The target is a leucine-binding protein domain-containing protein from Actinomycetota, possibly just one domain of it. The site is a largely hydrophobic surface of helices, strands and loops, which an 89-residue minibinder meets mainly through its second helix and third strand. All structures and binding effects here are computed, not measured.

Target sequence: MGADNRIDDSLTEYLPAAASADADLPVVPVEGTRAGDGELKIGTLLPVTGSLAFLGPPEIAGVKLAVEEVNAAGGVLGKPVVLVEGDSGDTPEFANATVDRLLAENVDAVVGAAASGISLSVIDKITGAGVVQFSPANTSDALTTYEDKGLYFRVAPPDLLQGAAIAKLVADDGNTNVAIIARNDAYGTGLAEVVQNTLEAAGITVTVVKIYEPDAGTFDAEVADIVGSAPDAVVVIGFEESSKILRTMVENGAGPRDINVYGCDGNIGNGLGESYDAEG

Starting binder: MDASIEIIKDGDTTTLIVYFTNGDKEVFYFVMQSKGKLGEKLLRDAANAAFSLFDDVDDDDDDDDDDDFSFKFIFKFIIFFLVYFYLRQ

This is the structural model for those sequences.
């Protein structure tokens, strides 16, 4: 199991090589896919508002550019691909309303959501309508086992791989007493569990695991519990709101100048297991 | 630019890992997962088709380390995958 951004080749050895001999049988088509109308219509469910909103503009631009390239090449079946944009927001209720609109507009696929918790809250509705859901960023293992009618796809590594990478970085840096603070959703709690289990398997003490509400106004109580646990490192699992947590940690003597602080892909961007610089 | 595929099956879950390399350097990778309704062959064929489109349009930009560059590659792959999947229905 690797501790960098690359999937370890040991996972490849997990599968029996003989499975290829049996893979010649065609898979029965997934029940419930909707009939196309001859025009490929793609909805987005991406964070225009909320704690991941910093990802919205570049993600939407990426989708638009890709659709423009397909359309410049002649489209699909001689017709342009149609893009229907939707904001995932920060809550299941908000995202579900957006999905209702996307489905009413007869999209064939939804690109999203960026947050695993949002994807889990809408996956039944999207896949139940026979529509493909393709997430660019969901890491939660709950999605791996979900009954999705074969219509859910993602391109992000599962939590096992990200959590292992974070834990290896933490261990390689020589930390022995690690606190974890994570947002209260499928992303945060799932990744926290993997980080905790991996650290403990490596003989590292997890001093406390704090689960916070992403929309809370302050994080003083959670940070106080972390400081009280006397960690030499803190792993912060969250999105944009985690900047308030980091600020509160700095104010209480638990910032990157005082102890090692580690982020995740939800709050650092591209890096798995990167530490915050002590100069901030 | 080279692309390679590794496949991991665990029960009904198929995990497809796609690596992009330039010589000996790894540029980036994708991990795709589906519960095994599409079968290994269909998922592999869809990924290979998306890579062929990706290779044809992207040689000039492969060495760019910009974060926006990574999002372009990811969403290009997603959109081309969705086109392929739509055509296979």
């Amino acid at each position: 199991m690797g501790a960098d951004n690359r999937i370890d080749d040991s996972l490849t050895e997990y599968l029996p090589a003989a499975a290829s001999a049996d893979a010649d049988l065609p898979v029965v088509p997934v029940e419930g896919t909707r009939a196309g109308d001859g025009e490929l219509k793609i909805g987005t469910l991406l964070p225009v508002t909320g704690s991941l909103a910093f990802l919205g503009p570049p993600e939407i631009a990426g989708v638009k550019l890709a659709v423009e390239e397909v359309n410049a090449a002649g489209g699909v079946l001689g017709k342009p691909v149609v893009l229907v944009e939707g904001d995932s927001g920060d809550t299941p209720e908000f995202a579900n309303a957006t999905v209702d609109r996307l489905l009413a507009e007869n999209v064939d696929a939804v690109v999203g959501a960026a947050a695993s918790g949002i994807s889990l809250s809408v996956i039944d509705k999207i896949t139940g309508a026979g529509v493909v859901q393709f997430s660019p960023a969901n890491t939660s293992d709950a999605l791996t086992t979900y009954e999705d009618k074969g219509l859910y796809f993602r391109v992000a590594p599962p939590d096992l791989l990200q959590g292992a990478a974070i834990a290896k970085l933490v261990a390689d840096d020589g930390n022995t007493n690690v606190a974890i603070i994570a947002r209260n959703d499928a992303y945060g709690t799932g990744l926290a569990e993997v980080v905790q289990n991996t650290l403990e398997a490596a003989g590292i003490t997890v001093t406390v695991v704090k689960i916070y509400e992403p929309d809370a106004g302050t994080f003083d109580a959670e940070v106080a519990d972390i400081v009280g646990s006397a960690p030499d490192a803190v792993v912060v699992i969250g999105f944009e709101e985690s900047s308030k947590i980091l600020r509160t940690m700095v104010e209480n003597g638990a910032g990157p100048r005082d102890i090692n602080v580690y982020g995740c892909d939800g709050n650092i961007g591209n890096g798995l297991g990167e530490s915050y610089d002590a100069e901030g | 630019m080279d692309a390679s595929i590794e496949i991991i099956k665990d029960g009904d879950t198929t995990t497809l890992i796609v690596y992009f390399t330039n010589g000996d350097k790894e540029v980036f990778y994708f991990v795709m997962q589906s519960k095994g309704k599409l079968g290994e062959k269909l998922l592999r064929d869809a990924a290979n088709a998306a890579f062929s489109l990706f290779d044809d349009v992207d040689d000039d930009d492969d060495d760019d380390d910009d974060d926006d560059f990574s999002f372009k590659f990811i969403f290009k792959f997603i959109i081309f995958f969705l086109v392929y999947f739509y055509l296979r229905q």

Each trial makes substitutions in the binder and is compared with the working design, the best so far.

Q: Do glutamate 6 to proline and phenylalanine 80 to alanine strengthen the binder's hold?

A: No, predicted binding stays roughly level, and neither is kept. Ala80, in the second helix, loses the ring's contact with target Val70, while Pro6 only grazes the target. The binder shifts, as in every trial, and new packing elsewhere may compensate.

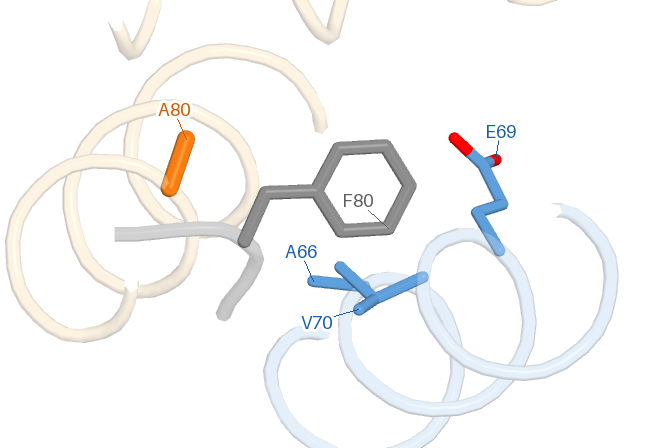
Phenylalanine 80 to alanine near target Ala66, Glu69 and Val70, with the old side chain gray, the new orange and the target blue. These views use one predicted model apiece and draw its polar contacts as dashes; the text goes by what most predictions agree on, which may be fewer bonds.

Q: Imagine glutamine 33 to glutamate with lysine 76 to histidine. How would affinity compare?

A: Predicted affinity is higher, and this becomes the working design. In the third strand, Gln33 hydrogen-bonded to target Thr144 and Arg154; Glu33 meets that positive arginine with a salt bridge, packing and a backbone hydrogen bond. In the second helix, His76 trades a salt bridge with target Glu69 for packing against Leu65, Ala66 and Glu69. Either substitution could explain the gain.

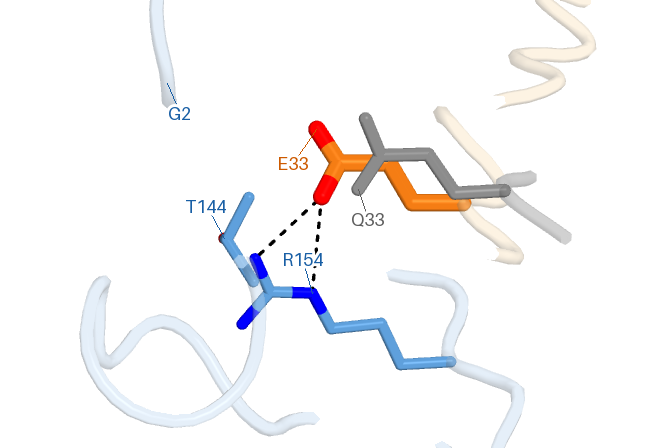
Glutamine 33 to glutamate near target Thr144 and Arg154, with the old binder overlaid on the new pose.

Q: After alanine 3 to leucine and tyrosine 29 to asparagine, does binding go down?

A: Yes, predicted binding falls sharply, so both are dropped. Leu3 loses alanine's faint contact with target Tyr14 and Leu15. Position 29 goes from brushing target Pro158 to lying against Leu161. Elsewhere, the binder stops packing against target Leu15, Phe153 and Arg154, so disturbed seating may be the cause.

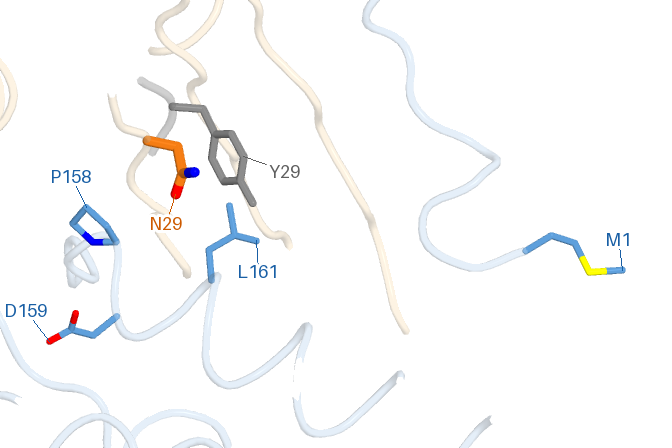
Tyrosine 29 to asparagine near target Pro158, Asp159 and Leu161.

Q: With glutamate 6 to phenylalanine and isoleucine 7 to valine, would the binder hold more firmly?

A: No, it is expected to hold about as firmly, and the working design stands. In the first strand, Phe6 removes a negative charge near target Asp9 but finds no stable partner. Val7 gains contact with target Leu15 as binder Ile5 loses it, perhaps an even exchange.

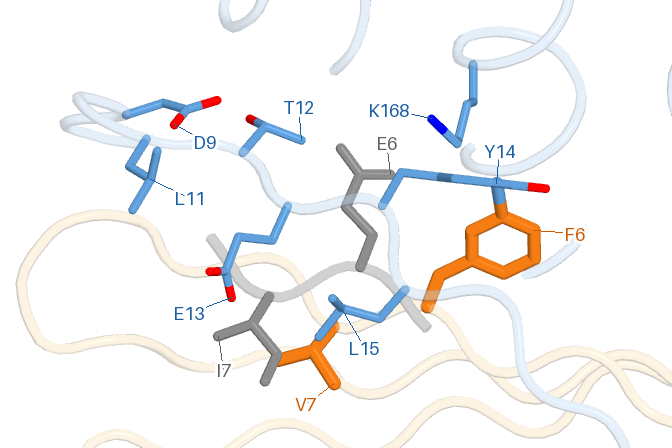
Glutamate 6 to phenylalanine and isoleucine 7 to valine near target Asp9, Leu11, Tyr14 and Leu15.

Q: Would isoleucine 74 to glutamine and phenylalanine 85 to tyrosine make the binder better?

A: Yes, by prediction, and both are carried forward. In the second helix, Ile74 rested against target Pro157, whereas Gln74 rests against Val155 and hydrogen-bonds to the backbone of Pro136. Tyr85 keeps the ring's packing with target Val132 and Phe153. Glutamine's amide suits a backbone partner and may explain the gain, though it is not tested alone.

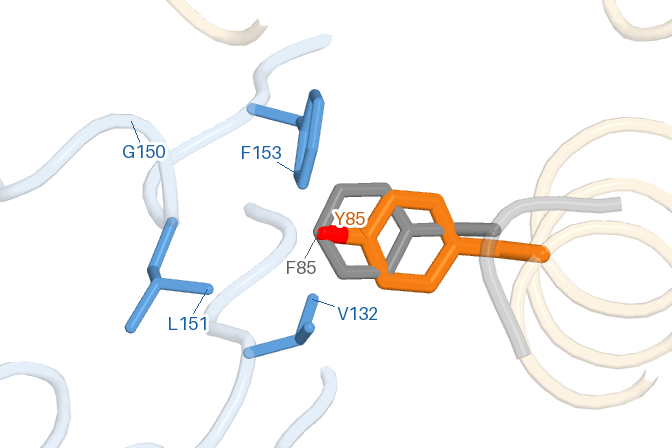
Phenylalanine 85 to tyrosine near target Val132 and Phe153.

Q: Which binds more tightly, the working design or a variant with serine 34 to glycine and phenylalanine 80 to tyrosine?

A: The variant is predicted to, and it becomes the working design. Ser34 sat against target Phe153, while Gly34 only skims Tyr152 and Phe153. Tyr80 covers target Val70 as phenylalanine did. These contacts do not explain the improvement.

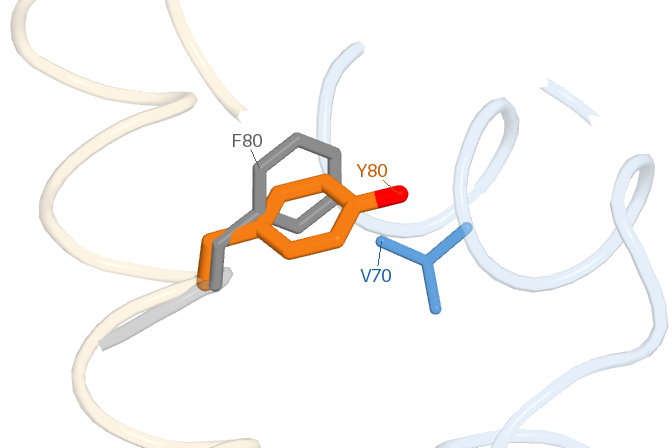
Phenylalanine 80 to tyrosine beside target Val70, with the old binder overlaid on the new pose.

Q: Do tyrosine 19 to aspartate and phenylalanine 81 to tryptophan strengthen binding?

A: No, predicted binding weakens, and neither is kept. Position 19, in the second strand, has no lasting target contact either way. Trp81 still meets target Phe134 and Phe153, but binder Tyr85 loses Phe153. The larger ring may crowd this aromatic cluster, or Asp19 may unsettle the binder's fold.

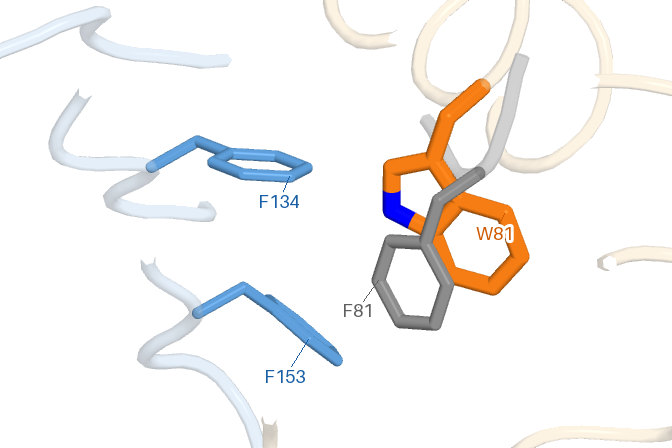
Phenylalanine 81 to tryptophan beside target Phe134 and Phe153.

Q: Picture serine 4 to tyrosine with arginine 44 to lysine. How would affinity compare?

A: Computed affinity is comparable, so the working design stays. Ser4 grazed target Leu11, while Tyr4 packs against Tyr14. In the first helix, Lys44 stays positive but loses arginine's salt bridge with target Asp8.

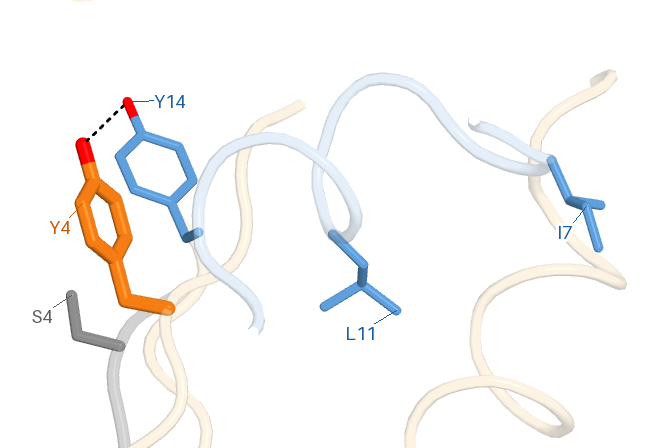
Serine 4 to tyrosine near target Ile7, Leu11 and Tyr14.

Q: Does binding drop after glutamate 6 to aspartate and arginine 44 to lysine?

A: No, it is predicted to stay level, and both are set aside. The shorter Asp6 loses faint contacts with target Asn5 and Ile7, and Lys44 again misses target Asp8. With no new contact to offset its loss, that salt bridge seems to contribute little.

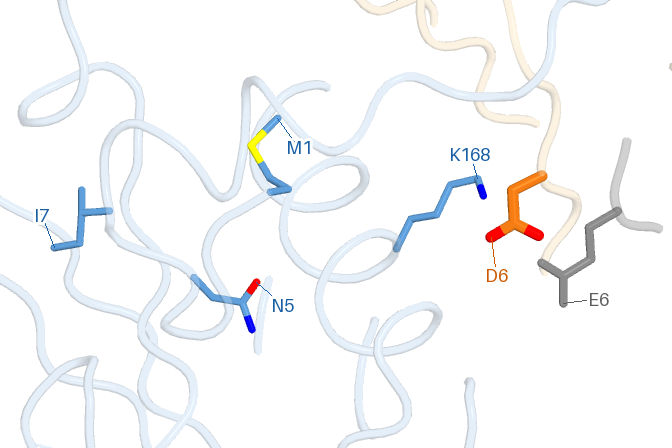
Glutamate 6 to aspartate near target Asn5 and Ile7.

Q: Would isoleucine 5 to methionine and leucine 38 to methionine give a firmer hold?

A: No, the modelled hold is about the same, and neither is kept. Met5 gives up light contacts with target Ile7, Asp8 and Leu11. Met38, in a loop, meets target Phe153 as leucine did, suggesting that either greasy side chain serves.

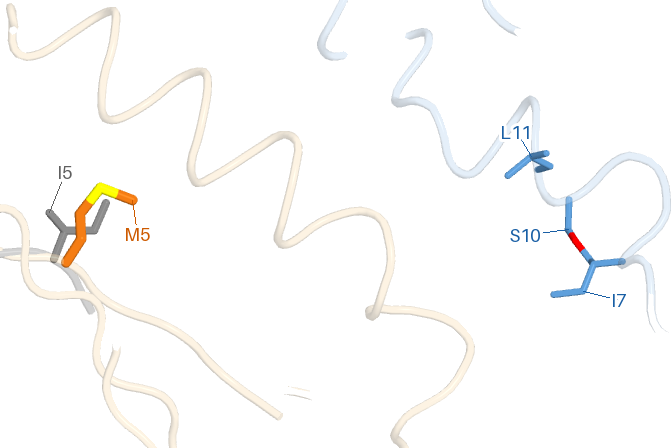
Isoleucine 5 to methionine near target Ile7, Ser10 and Leu11.

Q: Would serine 52 to leucine and arginine 88 to glutamate improve the binder?

A: Probably not; predicted binding looks unchanged, and the working design stands. Leu52, in the first helix, loses serine's contact with target Tyr14. Position 88 has no steady target partner with either charge, which may be why reversal is tolerated.

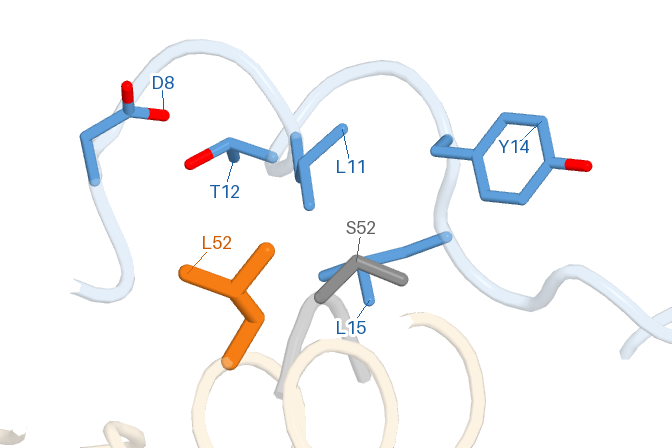
Serine 52 to leucine near target Leu11, Tyr14 and Leu15.

Q: Which binds more tightly, the working design or one with glutamate 33 to asparagine and phenylalanine 75 to isoleucine?

A: Neither; they are predicted to be equivalent, so nothing changes. Asn33 retains the backbone bond with target Arg154 and replaces the salt bridge with a hydrogen bond, so charge seems optional here. The smaller Ile75 keeps target Gly62 and Val63 but loses Glu59 and Pro136. Binder Lys35 and Tyr86 also lose polar contacts, without evident cost.

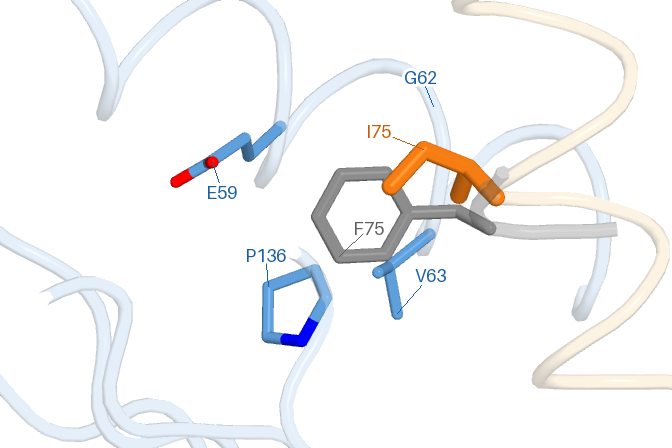
Phenylalanine 75 to isoleucine near target Glu59, Gly62, Val63 and Pro136.

Q: Do isoleucine 5 to methionine and glutamate 26 to aspartate strengthen binding?

A: No, computed binding stays roughly where it was, and both are dropped. Met5 this time reaches target Leu15, a contact it lacked earlier and so probably a loose one. Neither acid at position 26 engages the target steadily.

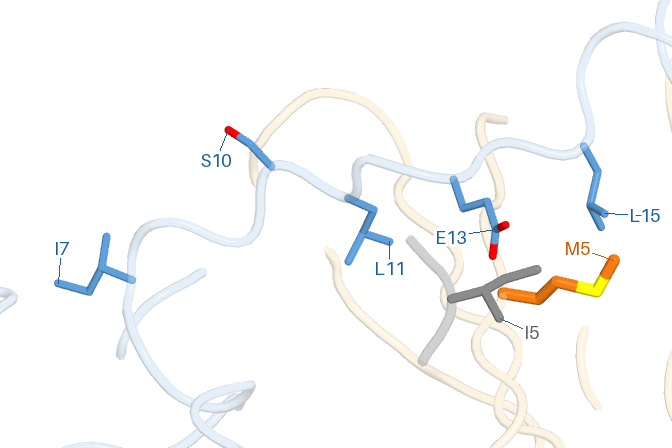
Isoleucine 5 to methionine near target Ile7, Leu11 and Leu15.

Q: Imagine glutamate 6 to arginine with isoleucine 79 to valine. How would affinity compare?

A: Predicted affinity is roughly unchanged, and the working design stays. Arg6 merely brushes target Leu11 instead of Asn5 and Ile7. Val79, one carbon smaller, still packs against Ala66 and Val67 on the target helix.

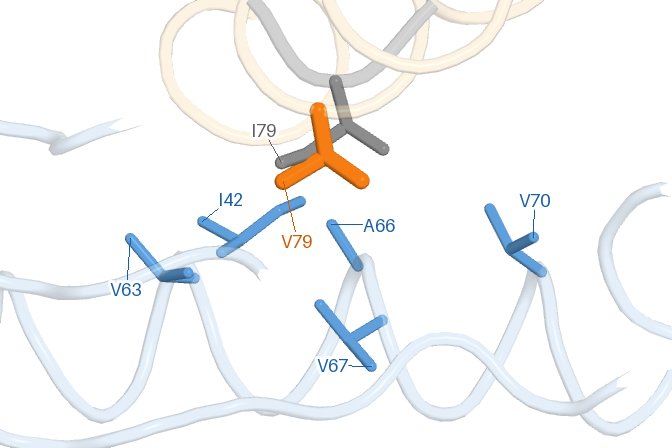
Isoleucine 79 to valine near target Ile42, Ala66 and Val67.

Q: After phenylalanine 71 to glutamine and isoleucine 79 to valine, does binding go down?

A: No, it is expected to stay level, and neither is kept. Gln71 retains target Pro58 but loses Glu59, while binder Phe51 picks up target Leu15. Val79 again preserves its contacts, suggesting that either branched hydrophobic residue fits.

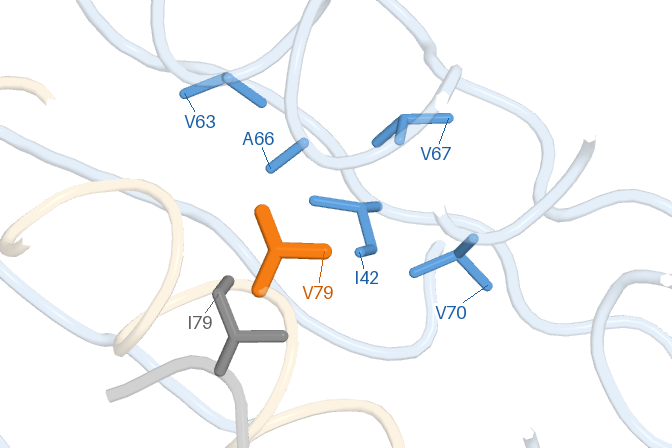
Isoleucine 79 to valine near target Val63, Ala66 and Val67.

The best design overall comes from the sixth trial and carries Glu33, Gly34, Gln74, His76, Tyr80 and Tyr85. It is predicted to bind far better than the start, with a confidently modelled interface.

Final binder: MDASIEIIKDGDTTTLIVYFTNGDKEVFYFVMEGKGKLGEKLLRDAANAAFSLFDDVDDDDDDDDDDDFSFKFQFHFIIYFLVYYYLRQ

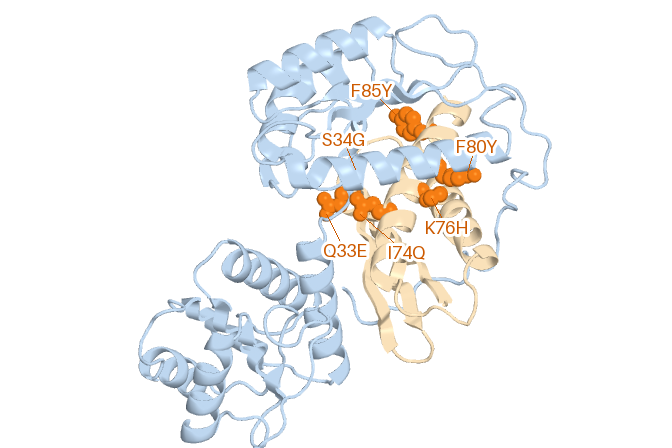
The final complex, target pale blue and binder pale orange, with side chains that differ from the start as orange spheres.

The predictions favor a largely hydrophobic second helix. Binder Phe75 and Ile79 cover target Gly62, Val63, Ala66 and Val67, and tolerate smaller branched replacements. Binder Ile78, Leu82, Val83, Tyr86 and Leu87, never varied, pack against target residues including Leu40, Val76, Val111 and Val132. Rings at binder positions 81 and 85 meet target Phe153, and Tyr80 covers target Val70, although losing that contact was tolerated earlier.

Around this core, the favored design has polar partners: binder Gln74 for the target's Pro136 backbone, His76 for its Glu69, and a hydrogen-bonding residue at 33 for its Arg154. Since substitutions came in pairs, individual credit remains uncertain. The predictions argue against Leu3 with Asn29 and against Asp19 with Trp81, and offer little reward for the changes tried at binder positions 4 to 7.